Minibinder variants against very short patch repair endonuclease

Target, a bacterial very short patch repair endonuclease: MPRLPTTPQRSYNMSRIRAKDTKPELFLRKALWAKGIRYRTHAKDLPGKPDMVIRKYGLAIFVDGEFWHGHRWEETQHIIKSNRDFWIPKIERNMKRDSEVNASLAAMGYTVFRFWEHDIRKNLNKCINQIMLYLETAEKGRLPYPPDY

Starting binder: QRPRPRYVIQVDQDEGGEPYLILTRYDPEGRERRFRFNDDEDPESVLRGMPEEDREFVRRFLEVFRRRRQ

Here is the predicted structure of the unmutated complex.
Amino acid sequence: MPRLPTTPQRSYNMSRIRAKDTKPELFLRKALWAKGIRYRTHAKDLPGKPDMVIRKYGLAIFVDGEFWHGHRWEETQHIIKSNRDFWIPKIERNMKRDSEVNASLAAMGYTVFRFWEHDIRKNLNKCINQIMLYLETAEKGRLPYPPDY
Amino acid sequence: QRPRPRYVIQVDQDEGGEPYLILTRYDPEGRERRFRFNDDEDPESVLRGMPEEDREFVRRFLEVFRRRRQ
């Protein structure tokens, strides 16, 4: 029945953060939309169900929560004070699944971008610039590998 | 034809809040190699560890990552 603290980031409080809180994914989506980038968010047939997909350019984008995906895991696992027998294996399985998803998407011809939520908040322009460069490179036919059609 | 190498591209930040880029390359056999680039580094130090055919593609990502834009 141990529990506290549930404050290590977002483990237990994420669902109760309100109200005008905008998920970092929405920050990225709005910024891309404003730059004229059009994407799909319904690619449920792809490994890991990417947050954004542009099939024309073989691009899949994930925005990852730090707790759920084990950001800096050697350090952050020690923030978990209660329910360690539940959380540690669960986060480690998520990290393994993320690696498998990355490999699967790569095998299907996708380039994958993964951004931490805190980087979307703090370094949004760098994240956008990387995406825009990829799209420009693909549009000009300069990828080292052609997109999968 | 056999699968071509693909990349996973990630942005992260160090303990001081400085951003860095992580590139994970998957070769046709599915083996991964990971490269890290801080924006104050010389891109050539990372590029030397990469296959020649990838270097132009990756160089552009490293150069764009280094730029500070308004």

All structures and binding outcomes below were computed, and none came from an assay.

Variant 1. V11P changed a residue in the binder's first strand that lay against target F115, D119 and C127. Predicted binding got better, and this variant became the parent sequence. P11 kept only F115, while binder Q13, P19 and L21 lost contacts with target H118, K126 and Q130, respectively. These losses did not explain the gain, though proline may have stiffened the strand in a useful shape.

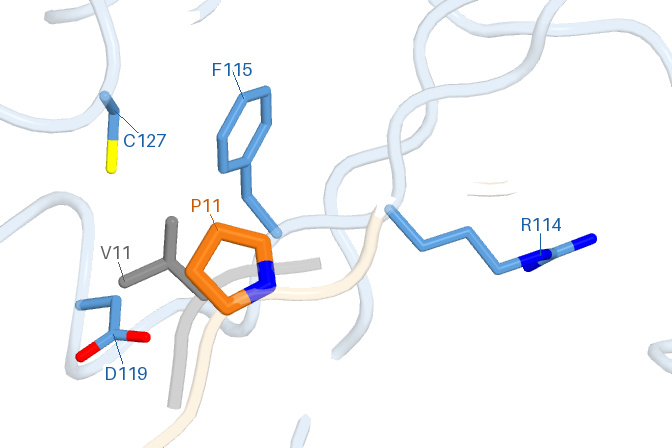
V11P beside target R114, F115, D119 and C127, with the old side chain gray, the new one orange and target residues blue. Each close-up shows one of several predicted models, with close polar atoms joined by dashes; the discussion ignores those that don't recur across predictions.

Variant 2. R4H and F35L were made together. Loop residue R4 had rested on target L143 and Y145, while F35, in the third strand, had no lasting target contact. The variant was predicted to bind more weakly than the parent sequence and was dropped. Neither new residue held onto the target, although binder F57 gained target Y134. The cost could have come from either mutation, including an effect of F35L on the binder's own fold.

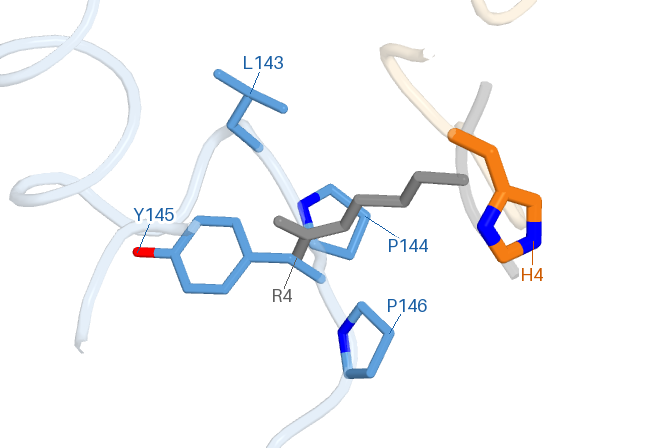
R4H with target L143, P144, Y145 and P146.

Variant 3. R2I was paired with Y26K. Loop residue R2 had hydrogen-bonded to the backbone of target P147, and Y26, in the second strand, had covered target N102, A103 and A106. Binding was expected to fall sharply, and the pair was discarded. The complex could not be modelled reliably, so the new contacts were unknown. Losing a hydrogen bond and putting a charge against an alanine-rich patch were both plausible causes.

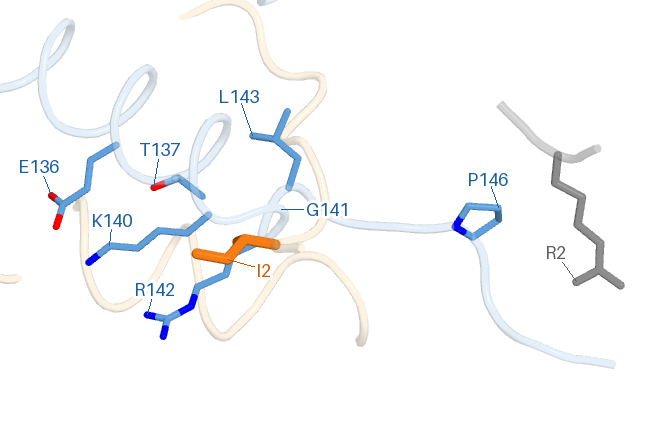
R2I, laid onto the earlier design's pose, near target E136, T137, R142, L143 and P146.

Variant 4. Y26I alone replaced the ring lying on target N102, A103 and A106. This form gripped the target less tightly in the prediction and was not kept. I26 reached the same residues, and binder V8 gained target R114 and binder E32 a hydrogen bond to target S99, but binder F61 lost target Q130. A broad ring probably covered this shallow helical surface better than a branched side chain.

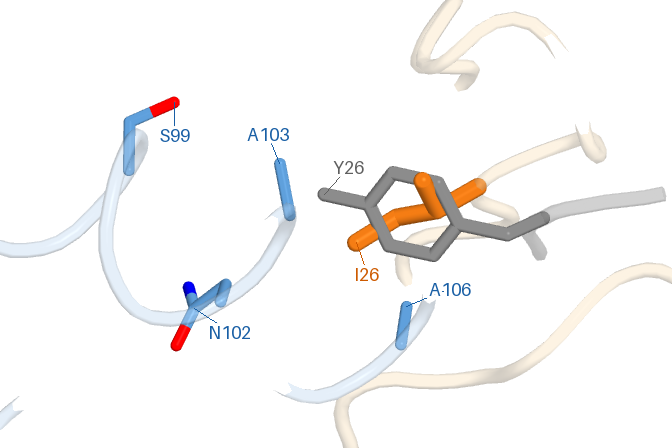
Y26I with target S99, N102, A103 and A106.

Variant 5. P3F and R68D altered the binder's opening loop and second helix, where P3 had grazed target P146 and R68 had grazed target K126. The modelled association was weaker than in the parent sequence, which was retained. F3 settled on target T137, and D68 lay against target K126 and hydrogen-bonded to N129. Binder R6, however, lost its hydrogen bond to the backbone of target G109. The new contacts may have come at the expense of fit elsewhere.

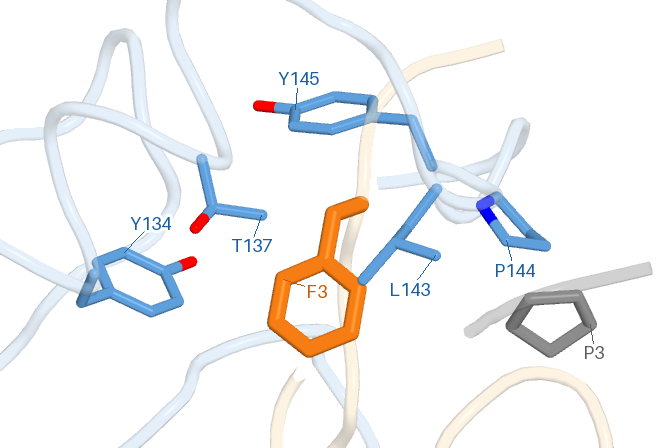
P3F, with the old binder laid onto the new pose, near target Y134, T137, L143, P144 and Y145.

Variant 6. P5E was combined with F57Y. Loop residue P5 had leaned on target P144, and F57, in the second helix, on target T137, L143 and P144. Predicted binding got much worse, and neither mutation was kept. E5 only skimmed target P144, while Y57 contacted target Y134, T137 and L143. Both mutations brought polar groups to a largely nonpolar patch, a likely penalty that could not be assigned to just one.

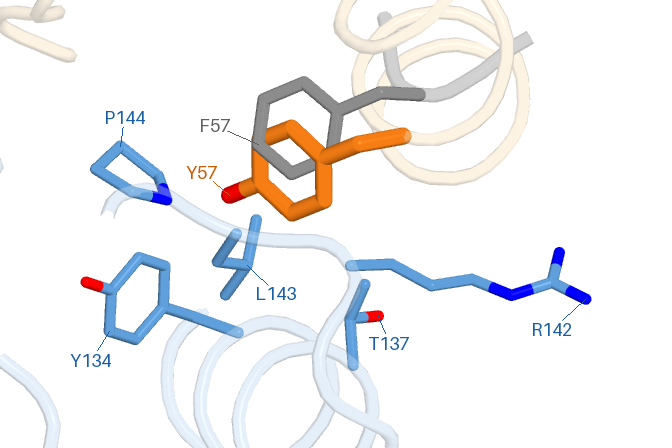
F57Y among target Y134, T137, R142, L143 and P144.

Variant 7. P5A, R6Q and Q10R went in together. P5 had touched target P144. In the first strand, R6 had contacted target A106, G109 and Y110, with a hydrogen bond to the G109 backbone, and Q10 had lain on target R114. Binding was predicted to be on par with the parent sequence, which stayed. A5 lost contact, and Q6 kept only target A106 and G109. R10 formed a salt bridge with target D64 and lay against W116 and the like-charged R114. Either the changes were all minor or they cancelled.

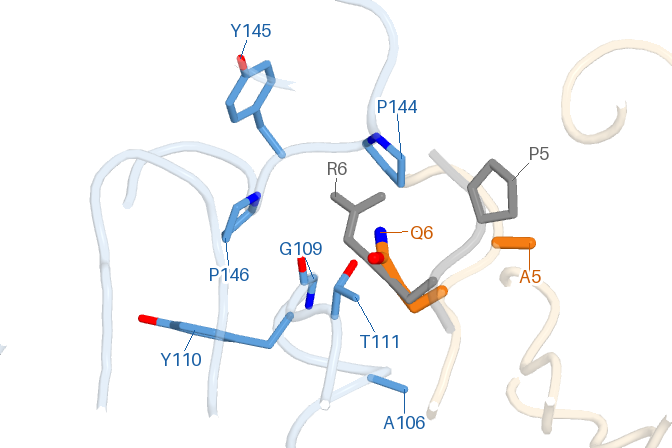
R6Q and P5A with target A106, G109, Y110, T111, P144, Y145 and P146.

Variant 8. Q10R was tried alone, replacing the glutamine on target R114. The model expected binding to hold roughly steady, and the mutation was not adopted. R10 again bridged to target D64 and contacted R114 and W116. Repulsion from target R114 may have offset the salt bridge. The result also suggested that P5A and R6Q together had cost little.

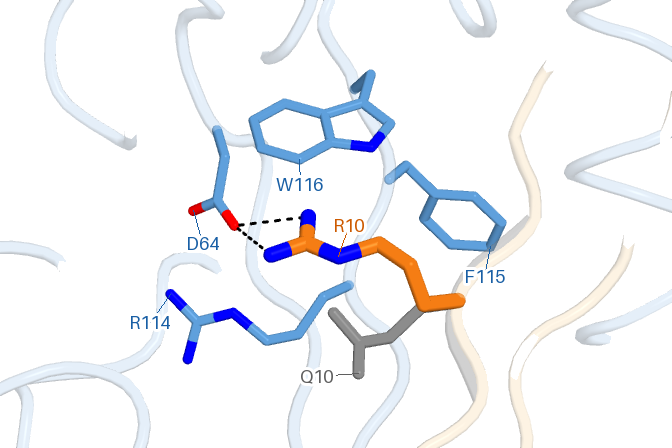
Q10R with target D64, R114, F115 and W116.

Variant 9. R6Q was paired with F57H. R6 had engaged target A106, G109 and Y110, and F57 target T137, L143 and P144. This form had a far looser predicted grip and was set aside. The pose shifted, leaving Q6 with only target G109 and H57 with only target P144. Binder F61 lost target F113, Q130 and L133, while binder F65 moved onto F113. Since R6Q had been tolerated in variant 7, the smaller, more polar ring at 57 was the likelier cause, though it was not tested alone.

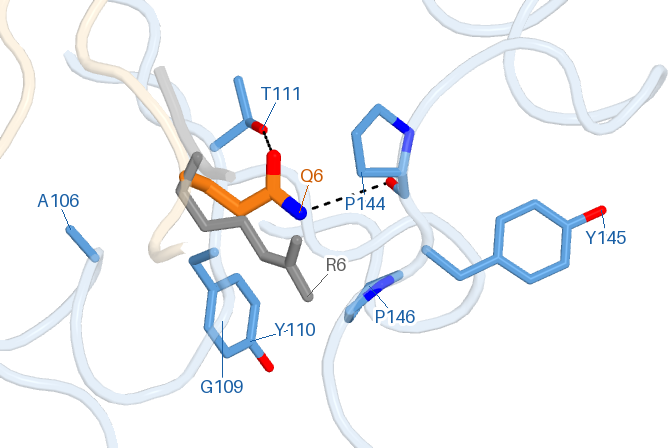
R6Q with target A106, G109, Y110, T111, P144, Y145 and P146.

Variant 10. R6E and P28T replaced the arginine hydrogen-bonded to target G109 and a loop proline that brushed target P146. The computed association was much weaker than in the parent sequence, and both were dropped. E6 kept target A106, G109 and Y110 but lost the hydrogen bond, and T28 made no stable contact. Binder F57 lost target T137, and binder F61 lost target F113 and Q130. Glutamine had also lacked the hydrogen bond, so the negative charge or P28T probably mattered more.

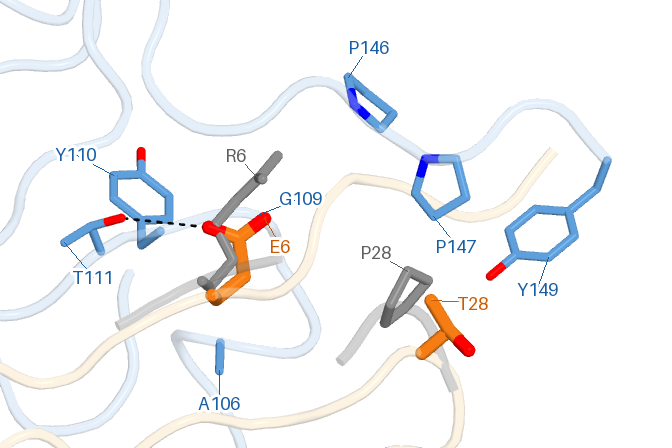
R6E and P28T near target A106, G109, Y110, T111, P146, P147 and Y149.

Variant 11. R2E reversed the charge of the residue hydrogen-bonded to the backbone of target P147. Predicted binding got worse, so the parent sequence stood. E2 had no persistent target contact. Like isoleucine in variant 3, glutamate could not donate a side-chain hydrogen bond, which probably loosened this end of the binder.

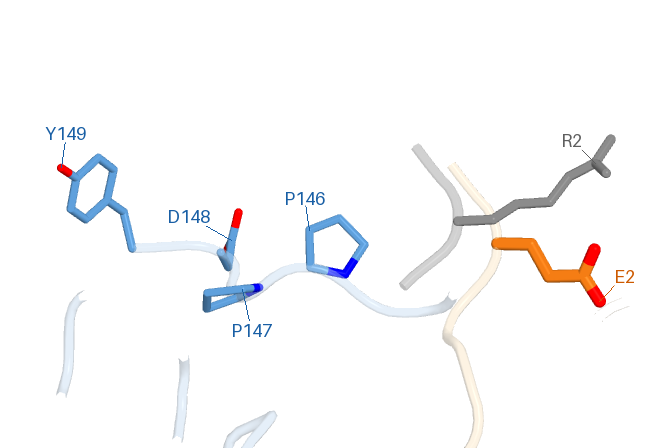
R2E near target P146, P147, D148 and Y149.

Variant 12. D12E, E53S and R60H were combined. D12, in the first strand, had contacted and hydrogen-bonded to target H71 and W116. In the second helix, E53 had touched target P147, and R60 had lain on target L133 near the like-charged R142. The variant was predicted to bind far more weakly than the parent sequence and was discarded. E12 kept both hydrogen bonds but no longer nestled against H71, S53 lost contact, and H60 merely grazed target R142. Poorer packing at several sites may have added up.

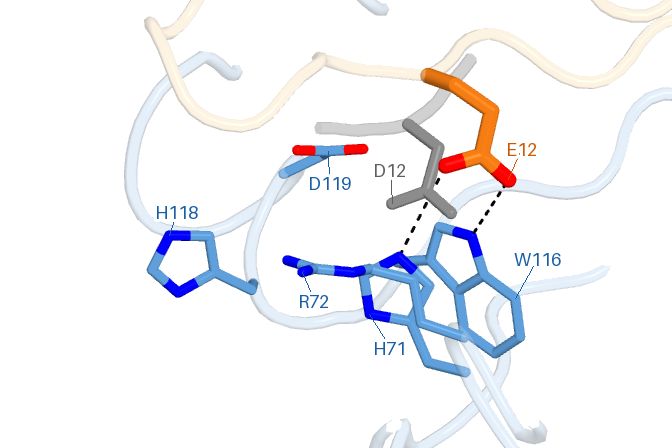
D12E with target H71, R72, W116, H118 and D119.

Variant 13. R60Y alone replaced the arginine on target L133, near R142. Binding was expected to fall, and the mutation was not kept. Y60 made only glancing contact with target L133, T137, K140 and R142. Target Q130 lost binder F61 and gained binder P11. Removing the repulsion apparently did not make up for a ring that sat poorly on L133.

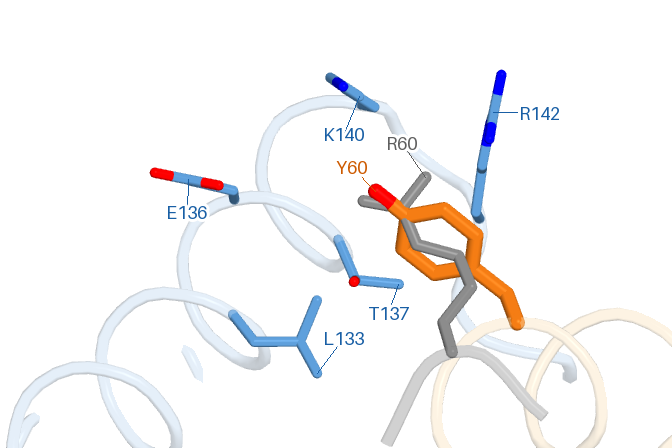
R60Y with target L133, E136, T137, K140 and R142.

Variant 14. R60P, F61H and R68Q all fell in the second helix. R60 had rested on target L133, F61 on target F113, Q130, L133 and Y134, and R68 lightly on target K126. This form gripped the target more tightly in the prediction and became the parent sequence. P60 kept L133 without the charge clash with target R142. H61 kept F113, L133 and Y134 and hydrogen-bonded to target Q130, including through the backbone. Q68 had no steady partner, and binder F57 traded target T137 for Y134. Less repulsion and a polar partner for Q130 could both have helped, but no mutation was isolated.

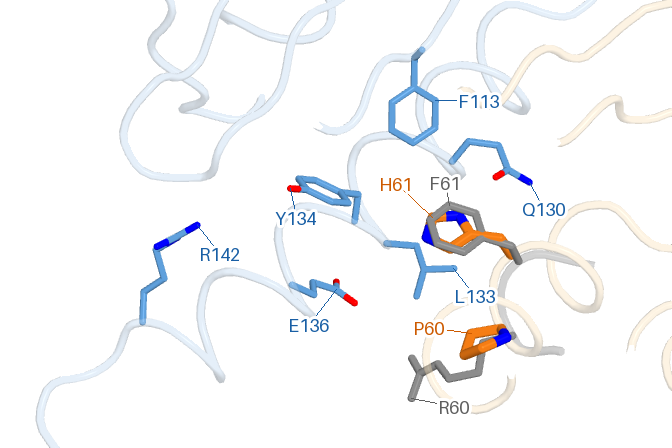
F61H and R60P with target F113, Q130, L133, Y134, E136 and R142.

Variant 15. P3T and R69N changed residues near opposite ends of the binder, neither in steady contact with the target. The modelled association was stronger than in the parent sequence, and both were carried forward. T3 remained free, while N69 hydrogen-bonded to target K126. Binder Q68 now lay on K126 and hydrogen-bonded to target N129, which binder V64 no longer touched. A neutral amide plausibly suited the lysine better than arginine, though P3T may also have contributed.

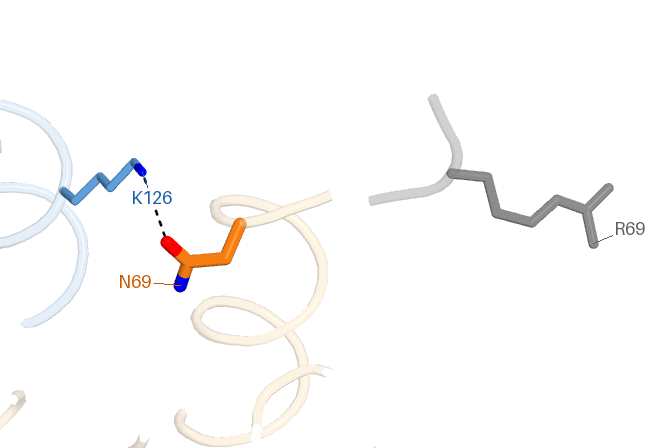
R69N, with the old binder laid onto the new pose, beside target K126.

Variant 16. R4H was made alone. In this parent sequence, R4 had lain on target Y145 and P146 and hydrogen-bonded to the P146 backbone. Predicted binding stayed about where it was, and R4 was retained. H4 only brushed target P144, so the arginine's contacts seemed dispensable. This pointed toward F35L as the cost in variant 2, although the parent sequences differed.

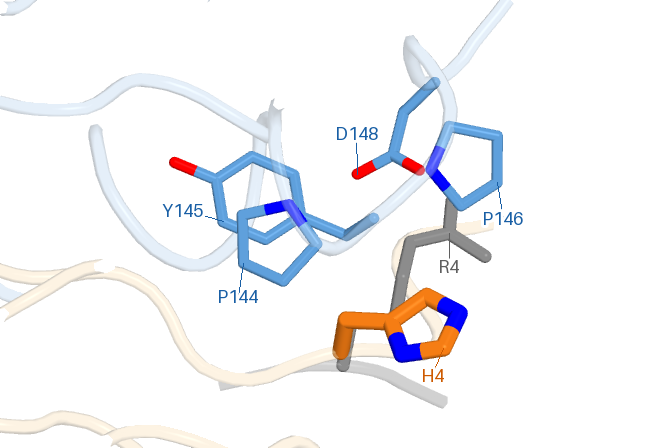
R4H near target P144, Y145, P146 and D148.

Variant 17. Q10R was revisited, with Q10 now resting on target R114 and W116. The variant was expected to bind on par with the parent sequence and was not adopted. R10 kept those contacts and bridged to target D64, but again sat close to the positive charge of R114. Attraction and repulsion probably balanced, as in variant 8.

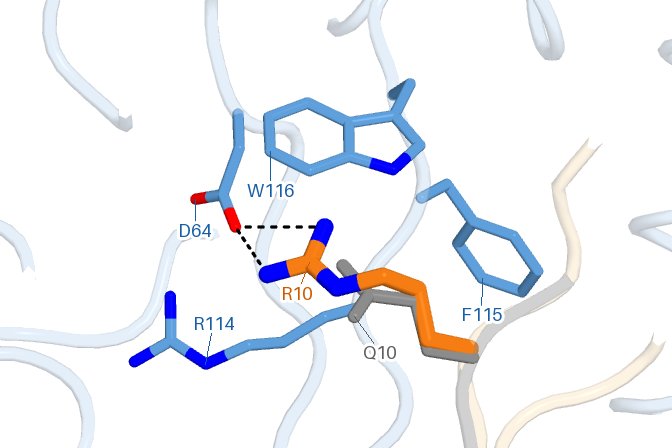
Q10R with target D64, R114, F115 and W116.

The best design was variant 15, carrying P3T, V11P, R60P, F61H, R68Q and R69N. It was predicted to bind far better than the starting binder, with a confidently modelled interface.

Final binder: QRTRPRYVIQPDQDEGGEPYLILTRYDPEGRERRFRFNDDEDPESVLRGMPEEDREFVRPHLEVFRRQNQ

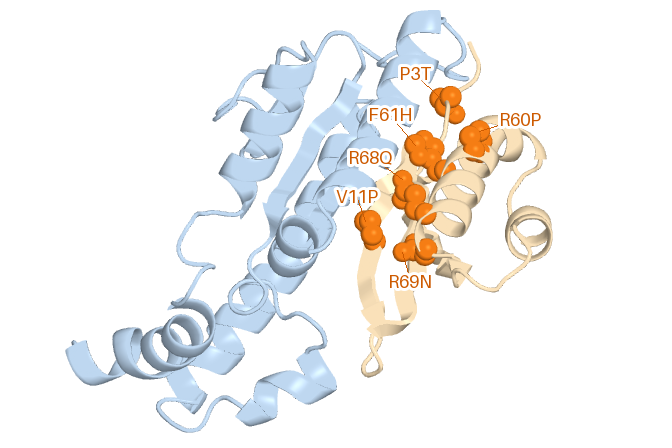
The whole final complex, with the target pale blue, the binder pale orange and side chains that differ from the start as orange spheres.

The predictions favored a binder that paired its first strand with the target's, through backbone hydrogen bonds from binder Y7 and I9 to target V112 and R114. Alongside these, binder P11 sat on target F115, and binder D12 hydrogen-bonded to target H71 and W116. The models preferred an aromatic ring at binder 26, over target N102, A103 and A106, and phenylalanine at binder 57, against target Y134, L143 and P144. Along the target helix, the favored combination put compact proline at binder 60 on target L133, a hydrogen-bonding ring at 61 by target F113 and Q130, and neutral amides at 68 and 69 facing target K126 and N129.

The predictions argued against glutamate at binder 2, isoleucine at 26 and tyrosine at 60. Lysine at 26, glutamate at 6 and more polar rings at 57 were also disfavored, though only in combination with other mutations. Arginine at binder 4 appeared optional, and a salt bridge from binder 10 brought no predicted gain beside target R114.